# Minibinder design review: a Citrobacter LuxR-family regulator

The target was a LuxR-family transcriptional regulator from Citrobacter.

Target sequence: MNIVIRSDDTYYKMGLIALLTNFLHNTCQQRTLTFADYQAENISDAQIIITVLRPGEMYLCHPELLNVAPKLMVGIVETEHMPARSALPDCLKQIVLIPQDATVAEISSVIKYHWLRKQNEEPVRGEQDCAGCTHRMFSERQGRMLELLLAGLSSRQVGEQMNIAQKTVLAHRQALLHKFRLRTNCELMRFLLAMQQKKSTRLRGFLETGNEIEC

Starting binder sequence: MNFEKIKERIDKYKGSSTAIGYAVFAVFKDPEKYSKEFLIDFLEKMLERKDLLTEDEIKFIKKLLEEIKKQ

Folding the sequences together gives this model.
């Protein structure tokens, strides 16, 4: 059984591996468990995908999750950032959401319930693309501002670079916080860094320029 | 290092309520596999994530850390 876990917290990931190993040993027929890195080839071969979604990430397209057919896809989110299911992009429509502060008993119960139900069903292939998806995007102006913020510029310095008032930069920052349901500038910066770490072109892939920025 | 007392304490704590707390159980099931320095660093880093731990788990981790540092 192939399991893939995406988490930036090494110890949270260790805890998930330990509880899944114990749960699957006690609940299912004895199976060899393989935990693989969060990479495209491993994701396409996985029966269980678990992703820890940081604030804002649940509103983006996840191209690595398009065209995959796991038996179970789980998203772990901070309780304050739990999304409405209607706000999820198509690549996450079948995802089972669990609060990050959920107990081991709660995590195990949810996974057991959904795993047992899906044993008797054909895997549903996630075939959607980003072209018709309701995932949230950056405007070209927002993208440029975000690149300057990531470069370490203050809102005043960003205003100077973009030839706009500092209060206009602050208003754009507030609009981005609202768009991705982020509570603080710290959350915004962590969200932007996480996007940058995925690919250097990730921010450009979310710009609202021309026909379709690939996700 | 007295691993018997640590193992007894872990057996009593079996059934941790959080995923991060369950990582403590997984590591301390076989503490002999790890250096003292690793166990101290591991527990200190777990306590940096108090936002994901219960009060009982925090107390338990602090007590483990004290026991390891004494040896």
């Amino acid at each position: 059984m192939n399991i893939v876990i995406r988490s930036d917290d090494t110890y949270y990931k260790m805890g998930l591996i330990a509880l899944l190993t114990n749960f699957l040993h006690n609940t299912c027929q004895q199976r060899t468990l393989t935990f693989a890195d969060y990479q495209a080839e491993n994701i396409s071969d996985a029966q269980i995908i678990i992703t820890v979604l940081r604030p804002g990430e649940m509103y983006l397209c996840h191209p690595e999750l398009l065209n995959v057919a796991p038996k179970l896809m789980v998203g772990i989110v901070e309780t304050e950032h739990m999304p409405a299911r209607s706000a999820l992009p198509d690549c996450l429509k079948q995802i089972v959401l669990i609060p990050q502060d959920a107990t081991v008993a709660e995590i195990s119960s949810v996974i057991k319930y959904h795993w047992l139900r899906k044993q008797n069903e054909e895997p549903v292939r996630g075939e959607q693309d980003c072209a018709g998806c309701t995932h949230r995007m950056f405007s070209e102006r927002q993208g440029r501002m975000l690149e300057l913020l990531l470069a370490g510029l203050s809102s005043r310095q960003v205003g100077e670079q973009m030839n706009i008032a500092q209060k206009t930069v602050l208003a754009h920052r507030q609009a981005l916080l609202h768009k991705f349901r982020l509570r603080t500038n710290c959350e915004l910066m962590r969200f932007l860094l996480a996007m940058q770490q995925k690919k250097s072109t990730r921010l450009r892939g979310f710009l609202e320029t021309g026909n379709e920025i690939e996700c | 290092m007295n691993f018997e007392k640590i193992k007894e304490r872990i057996d009593k704590y079996k059934g941790s309520s959080t995923a991060i707390g369950y990582a403590v159980f997984a590591v301390f099931k076989d503490p002999e596999k790890y250096s003292k320095e690793f166990l101290i660093d591991f527990l200190e880093k777990m306590l940096e994530r108090k936002d994901l731990l219960t009060e009982d788990e925090i107390k338990f981790i602090k007590k483990l850390l004290e026991e390891i540092k004494k040896q």

All structures and binding effects described here were predicted by computer, not measured.

## The binder's loops and helical face

The first design combined Ser17Glu + Tyr22Phe + Phe42Tyr. In the starting binder, loop residue Ser17 shared a backbone hydrogen bond with target Val104. Tyr22, on helix 2, lay against target Ala18, Leu19 and Val104, and Phe42, on helix 3, against target Tyr11 and Met14. Introducing the three substitutions was predicted to lower binding sharply. The binder could no longer be placed reliably, and no one substitution could be blamed. The starting sequence remained the template, the best design so far.

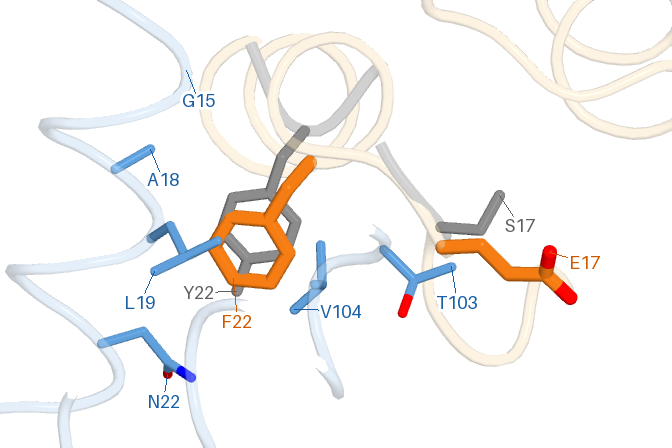
Tyr22Phe and Ser17Glu near target Ala18, Leu19, Thr103 and Val104, with old side chains gray, new ones orange and target residues blue. Throughout, dashed lines are the polar contacts of just the one model drawn; the description keeps to bonds found in a majority of the models.

Ser17Lys + Phe38Tyr + Phe42Met revisited two of those positions and added Phe38, a helix 3 residue with no consistent target contact. With these swapped in, the binder ended up stronger in the prediction, and all three were carried forward. Lys17 kept the backbone bond to target Val104, Tyr38 grazed target Tyr11 and Met14, and Met42 rested on Tyr11 alone. Binder Ala23 also reached Tyr11. The helices may have settled more closely around that ring, but the gain belonged to the set.

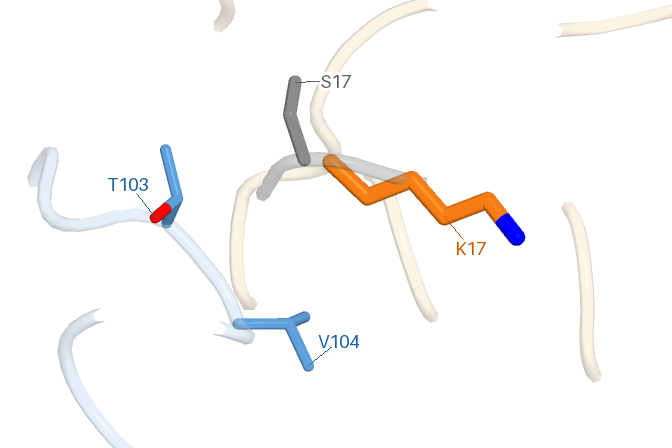
Ser17Lys beside target Thr103 and Val104.

Tyr22Arg replaced the ring covering target Ala18, Leu19 and Val104. The resulting binder was predicted to underperform the template by a wide margin. No dependable bound arrangement emerged, probably because these nonpolar residues offered nothing to compensate a positive charge.

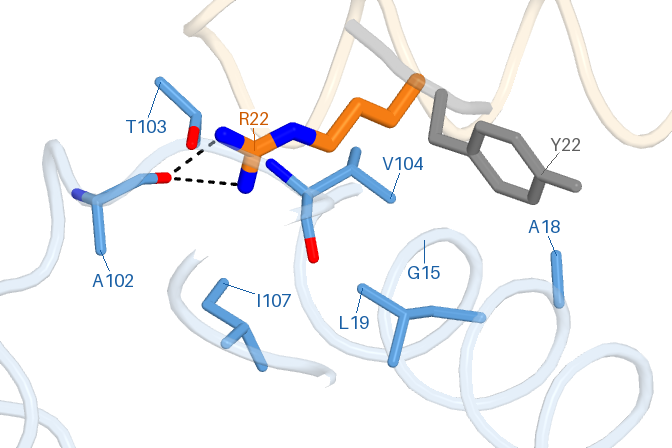
Tyr22Arg with target Gly15, Ala18, Leu19, Val104 and Ile107.

Lys17Leu altered the loop residue whose backbone bonded to target Val104. Against the target, this form was predicted to perform worse than the template. The bond survived and binder Thr18 gained contact with target Asp101, so the contacts did not explain the decline. Leucine may simply have been a poor match for a largely exposed site.

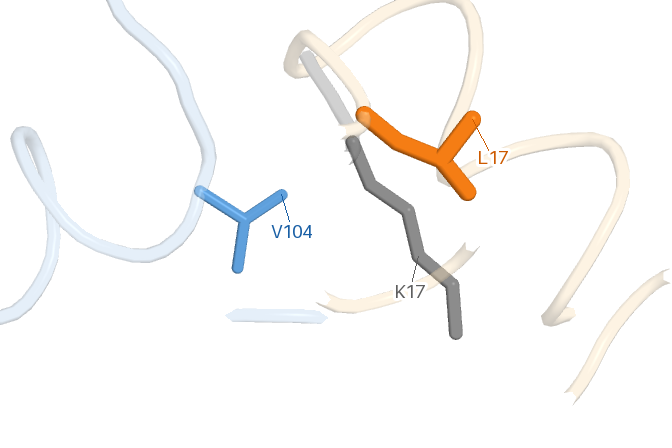
Lys17Leu next to target Val104.

Asp51His changed a loop residue that only brushed target Asp101. Predicted binding held steady, and the template was kept. His51 was just as peripheral, which suggested that removing the negative charge mattered little at that distance. Binder Ala23 lost its contact with target Tyr11 at no evident cost.

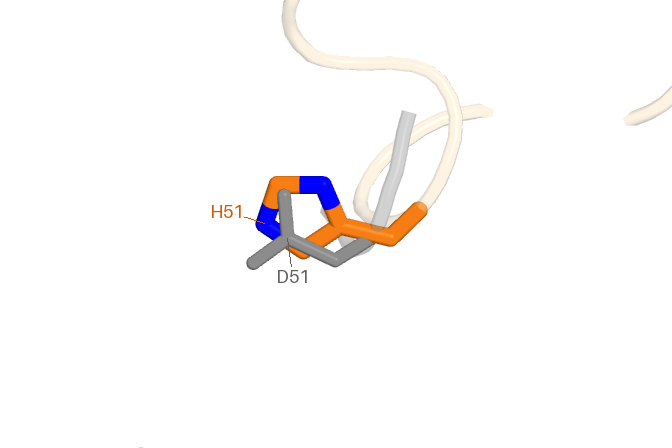
Asp51His, with no target residue near enough to be drawn.

## Helix 2 and target Tyr12

Ala19Val enlarged a small helix 2 residue that sat against target Tyr12. The computed call was for better binding, and Val19 joined the template. It kept Tyr12 and also reached target Gly15, Leu16 and Ile107. The two extra methyl groups apparently filled a hydrophobic hollow that alanine had left partly empty.

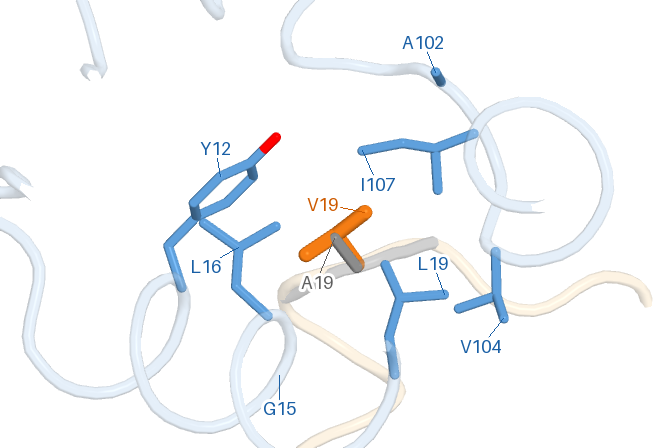
Ala19Val among target Tyr12, Gly15, Leu16 and Ile107.

Ser16Tyr + Val19Tyr + Ile20Asn changed that valine, along with Ser16, which skimmed target Thr103, and Ile20, which lay on target Tyr11 and Tyr12. Introducing them lowered predicted binding severely, and the binder's position became uncertain. A tyrosine at binder position 19 could well have overfilled the hollow, although its effect was not separated from the other two.

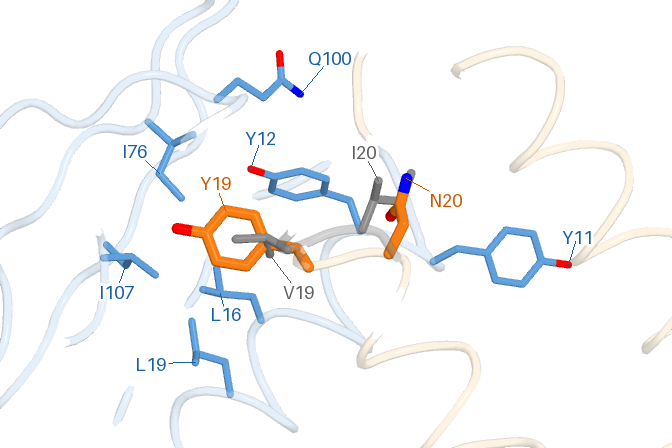
Val19Tyr and Ile20Asn near target Tyr11, Tyr12, Leu16 and Ile107.

## Around target Tyr11 and Asp9

Asp41Glu lengthened an acidic helix 3 residue at the fringe of target Tyr11. With glutamate swapped in, the binder was expected to bind just like the template, which stayed in place. Glu41 made no lasting target contact, suggesting that the original light touch had contributed little.

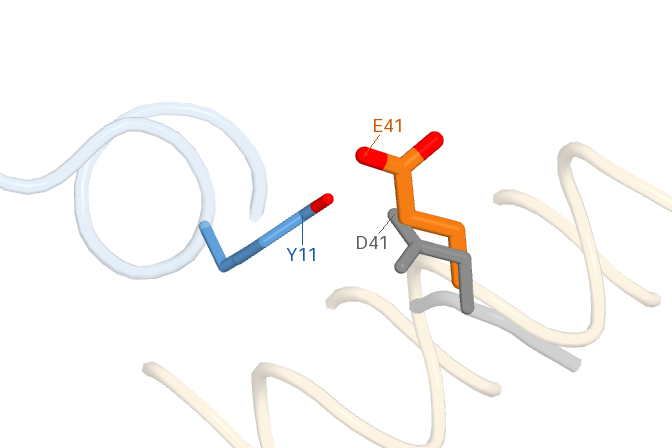
Asp41Glu near target Tyr11.

Met42Trp + Lys45Phe + Leu52Asn replaced two helix 3 residues resting on target Tyr11 and a loop leucine resting on target Gln100. This binder underperformed the template in the prediction. Trp42 contacted Tyr11 and Met14 and made a backbone hydrogen bond to Tyr11, Phe45 stayed on Tyr11, and binder Ala26 reached Met14. Asn52, however, no longer held the target. Either that loss or crowding by the new rings could have outweighed the added contacts.

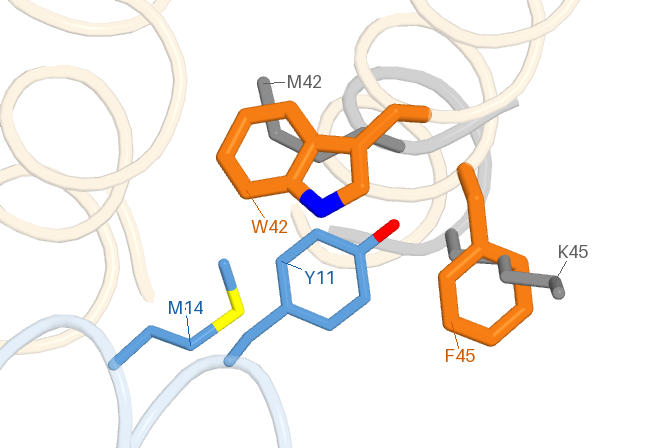
Met42Trp and Lys45Phe beside target Tyr11 and Met14.

Ile20Lys put a charge in place of the helix 2 side chain lying on target Tyr11 and Tyr12. The modelled form performed on a par with the template and was not adopted. Lys20 stayed against Tyr12 and formed a salt bridge with target Asp9, while binder Arg49 switched its own salt bridge from Asp9 to target Glu78. Binder Tyr38 settled onto Tyr11, and binder Asp41 hydrogen-bonded to it. The new interactions seemed to replace the old ones without adding to them.

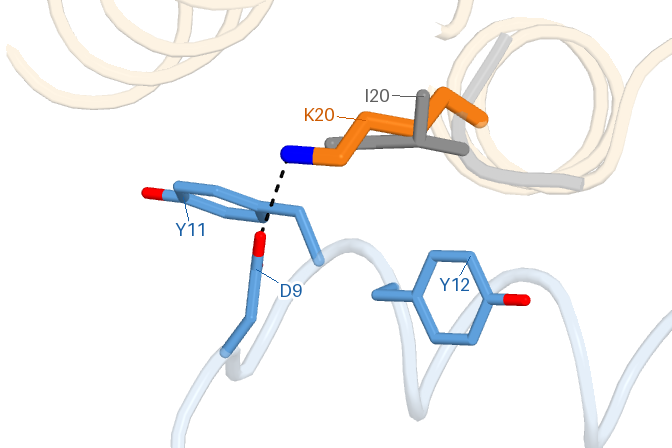
Ile20Lys with target Asp9, Tyr11 and Tyr12.

Thr18Ala trimmed a binder loop residue that made only light contact with target Ala102, Thr103 and Val104. The predicted verdict was much worse binding, with no trustworthy placement of the binder. Such light contacts hardly accounted for this. Threonine just before a helix often caps it, so Thr18 may have held the start of helix 2 in shape.

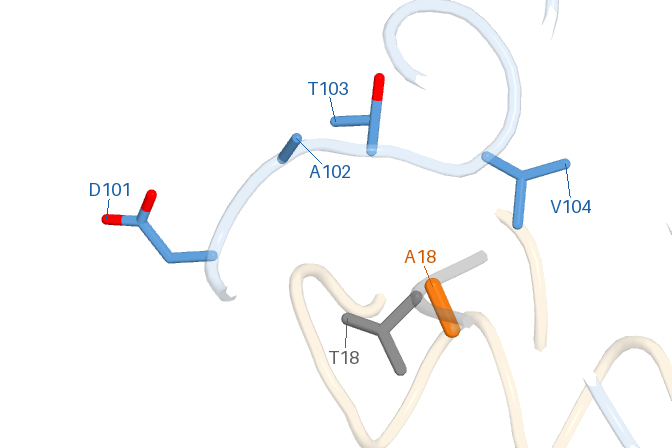
Thr18Ala alongside target Asp101, Ala102, Thr103 and Val104.

Arg49Asn shortened and neutralized the loop residue that formed a salt bridge with target Asp9. The prediction came out worse than the template. Asn49 still reached Asp9, through a hydrogen bond. Arginine's charge and length probably suited this acidic edge better, though Ile20Lys had shown that its partner need not be Asp9.

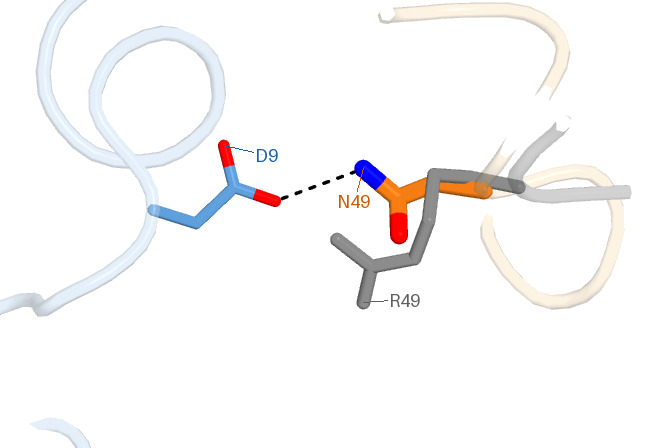
Arg49Asn facing target Asp9.

## Target Leu16, Leu19 and Ile107

Val19Ser changed the binder residue nestled among target Tyr12, Gly15, Leu16 and Ile107. Introducing serine was predicted to reduce binding greatly. Of those partners it kept only Tyr12, while both its backbone and its side chain hydrogen-bonded to the backbone of target Ala102. The new bonds evidently did not make up for leaving the hollow unfilled and bringing a polar group to it.

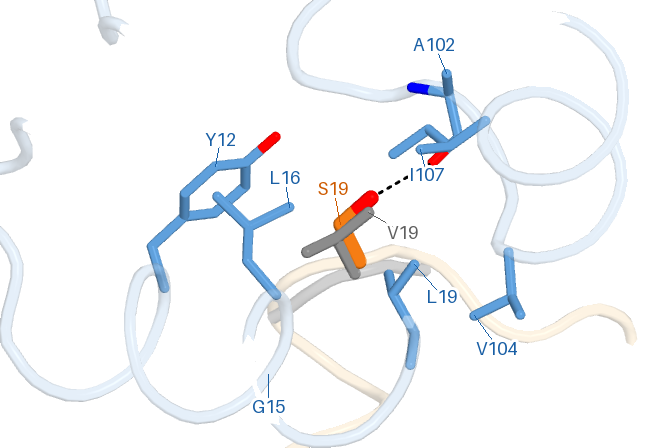
Val19Ser with target Tyr12, Gly15, Leu16, Ala102 and Ile107.

Val19Leu + Ile20Asn + Tyr22Met changed the same valine, the isoleucine on target Tyr11 and Tyr12, and the tyrosine on target Ala18, Leu19 and Val104. With all three swapped in, the binder ended up level with the template in the prediction and did not replace it. The new leucine kept valine's partners and added target Leu19, Met22 covered the same patch as tyrosine, and Asn20 made only glancing contact. Binder Asp41 gained a hydrogen bond to Tyr11, and binder Arg49 lost its bridge to Asp9. Both hydrophobic sites appeared to accept other nonpolar shapes, though gains and losses may have cancelled. The result also made Ile20Asn a less likely cause of the earlier decline with Ser16Tyr and Val19Tyr.

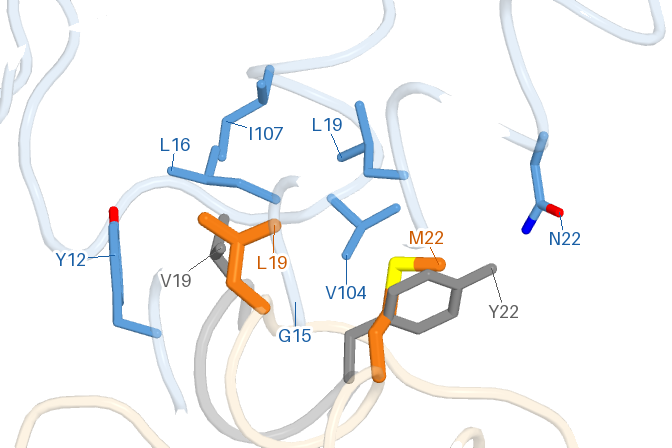
Val19Leu and Tyr22Met against target Tyr12, Leu16, Leu19, Val104 and Ile107.

## The Tyr11 and Met14 surface

Met42Leu exchanged one nonpolar helix 3 residue on target Tyr11 for another. This design was computed to underperform the template. Leu42 still touched Tyr11, leaving no obvious reason in the contacts. Unbranched, flexible methionine may have fitted the ring more closely.

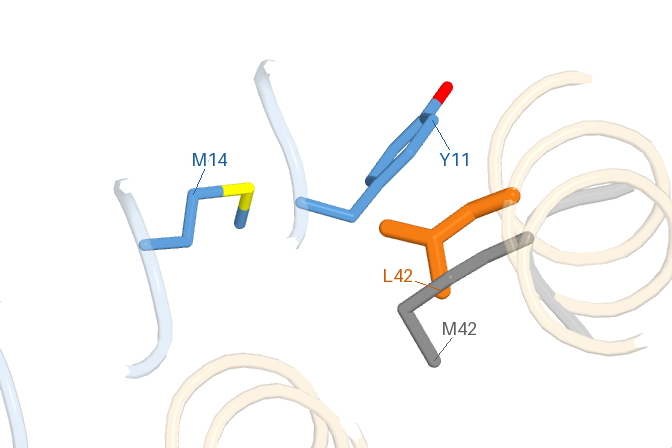
Met42Leu beside target Tyr11 and Met14.

Met46Val shortened another helix 3 residue resting on target Tyr11. Against the target, this form was predicted to perform better, and it became the template. Val46 kept the Tyr11 contact, while the salt bridge between binder Arg49 and target Asp9 disappeared. No new contact explained the gain, but a compact side chain may have let the binder seat more comfortably.

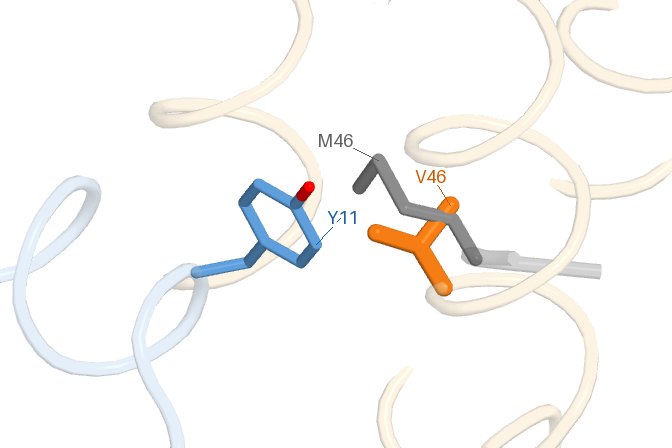
Met46Val next to target Tyr11.

Ala23Arg placed a long, charged side chain where a helix 2 methyl group had met target Met14. Predicted binding worsened greatly. Arg23 still touched Met14, and binder Arg49 regained its bridge to target Asp9. However, binder Ile20, Val27 and Leu52 lost their contacts with target Tyr11, Met14 and Asp101, respectively. Arginine's bulk probably wedged the surfaces apart.

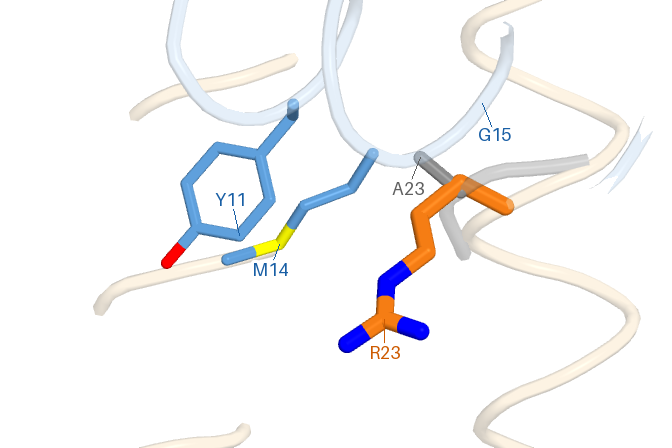
Ala23Arg with target Tyr11, Met14 and Gly15.

Tyr22Ser + Ala23Gly + Asp41Glu reduced the binder residues covering target Ala18, Leu19, Val104 and Met14, and repeated the substitution at the edge of target Tyr11. The computed call was for weaker binding, so the template stood. Ser22 and Gly23 only skimmed the target, and Glu41 stayed clear of it. Tyr11 lost binder Ile20 and Lys45 and met Val24, Val27 and Phe28 instead, suggesting that the binder had shifted. Since Asp41Glu alone had been neutral on an earlier template, the lost bulk on helix 2 was the likelier cause.

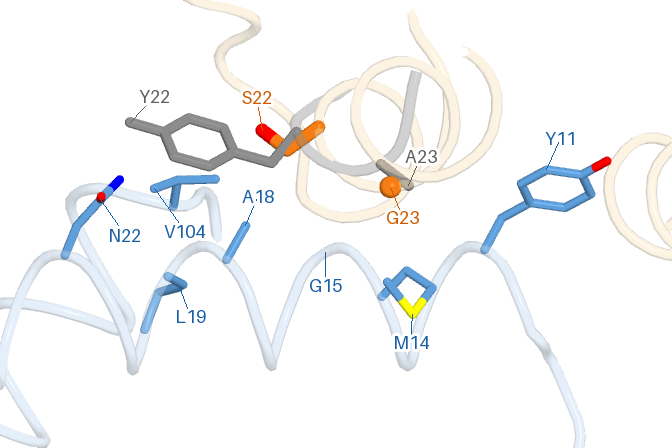
Tyr22Ser and Ala23Gly near target Tyr11, Met14, Gly15, Ala18, Leu19 and Val104.

## What the target wants from a binder

The best design carried Ser17Lys + Ala19Val + Phe38Tyr + Phe42Met + Met46Val. It was predicted to bind far better than the starting binder, with a confidently modelled interface.

Final binder sequence: MNFEKIKERIDKYKGSKTVIGYAVFAVFKDPEKYSKEYLIDMLEKVLERKDLLTEDEIKFIKKLLEEIKKQ

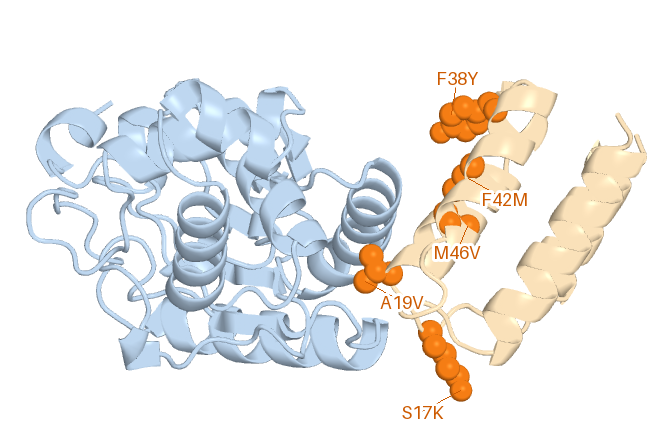
The whole final complex, with the target pale blue, the binder pale orange and side chains that differ from the start as orange spheres.

The predictions favored a closely fitted, mostly nonpolar face on helix 2. Binder position 19 needed a medium hydrophobic side chain against target Tyr12, Gly15 and Leu16: valine beat alanine, and leucine was tolerated in combination. Position 22 called for a large, uncharged cover over target Ala18, Leu19 and Val104, such as tyrosine or perhaps methionine. Position 23 did best as alanine, sharing target Met14 with binder Val27.

Around target Tyr11, which was enclosed by binder Ile20, Met42, Lys45 and Val46, the predictions favored methionine over leucine at 42 and valine over methionine at 46. In the loops, they supported keeping Thr18, Lys17 with its backbone bond to target Val104, and Arg49, although its salt bridge to target Asp9 was dispensable. Binder Leu52 supplied contact with target Gln100 and Asp101 but was never varied alone. Positions 20, 41 and 51 each accepted a substitution without benefit.

The substitutions the predictions most clearly warned against were arginine at binder positions 22 and 23, serine at 19 and alanine at 18. Extra hydrogen bonds and salt bridges did not rescue predicted binding when the nonpolar fit was disturbed.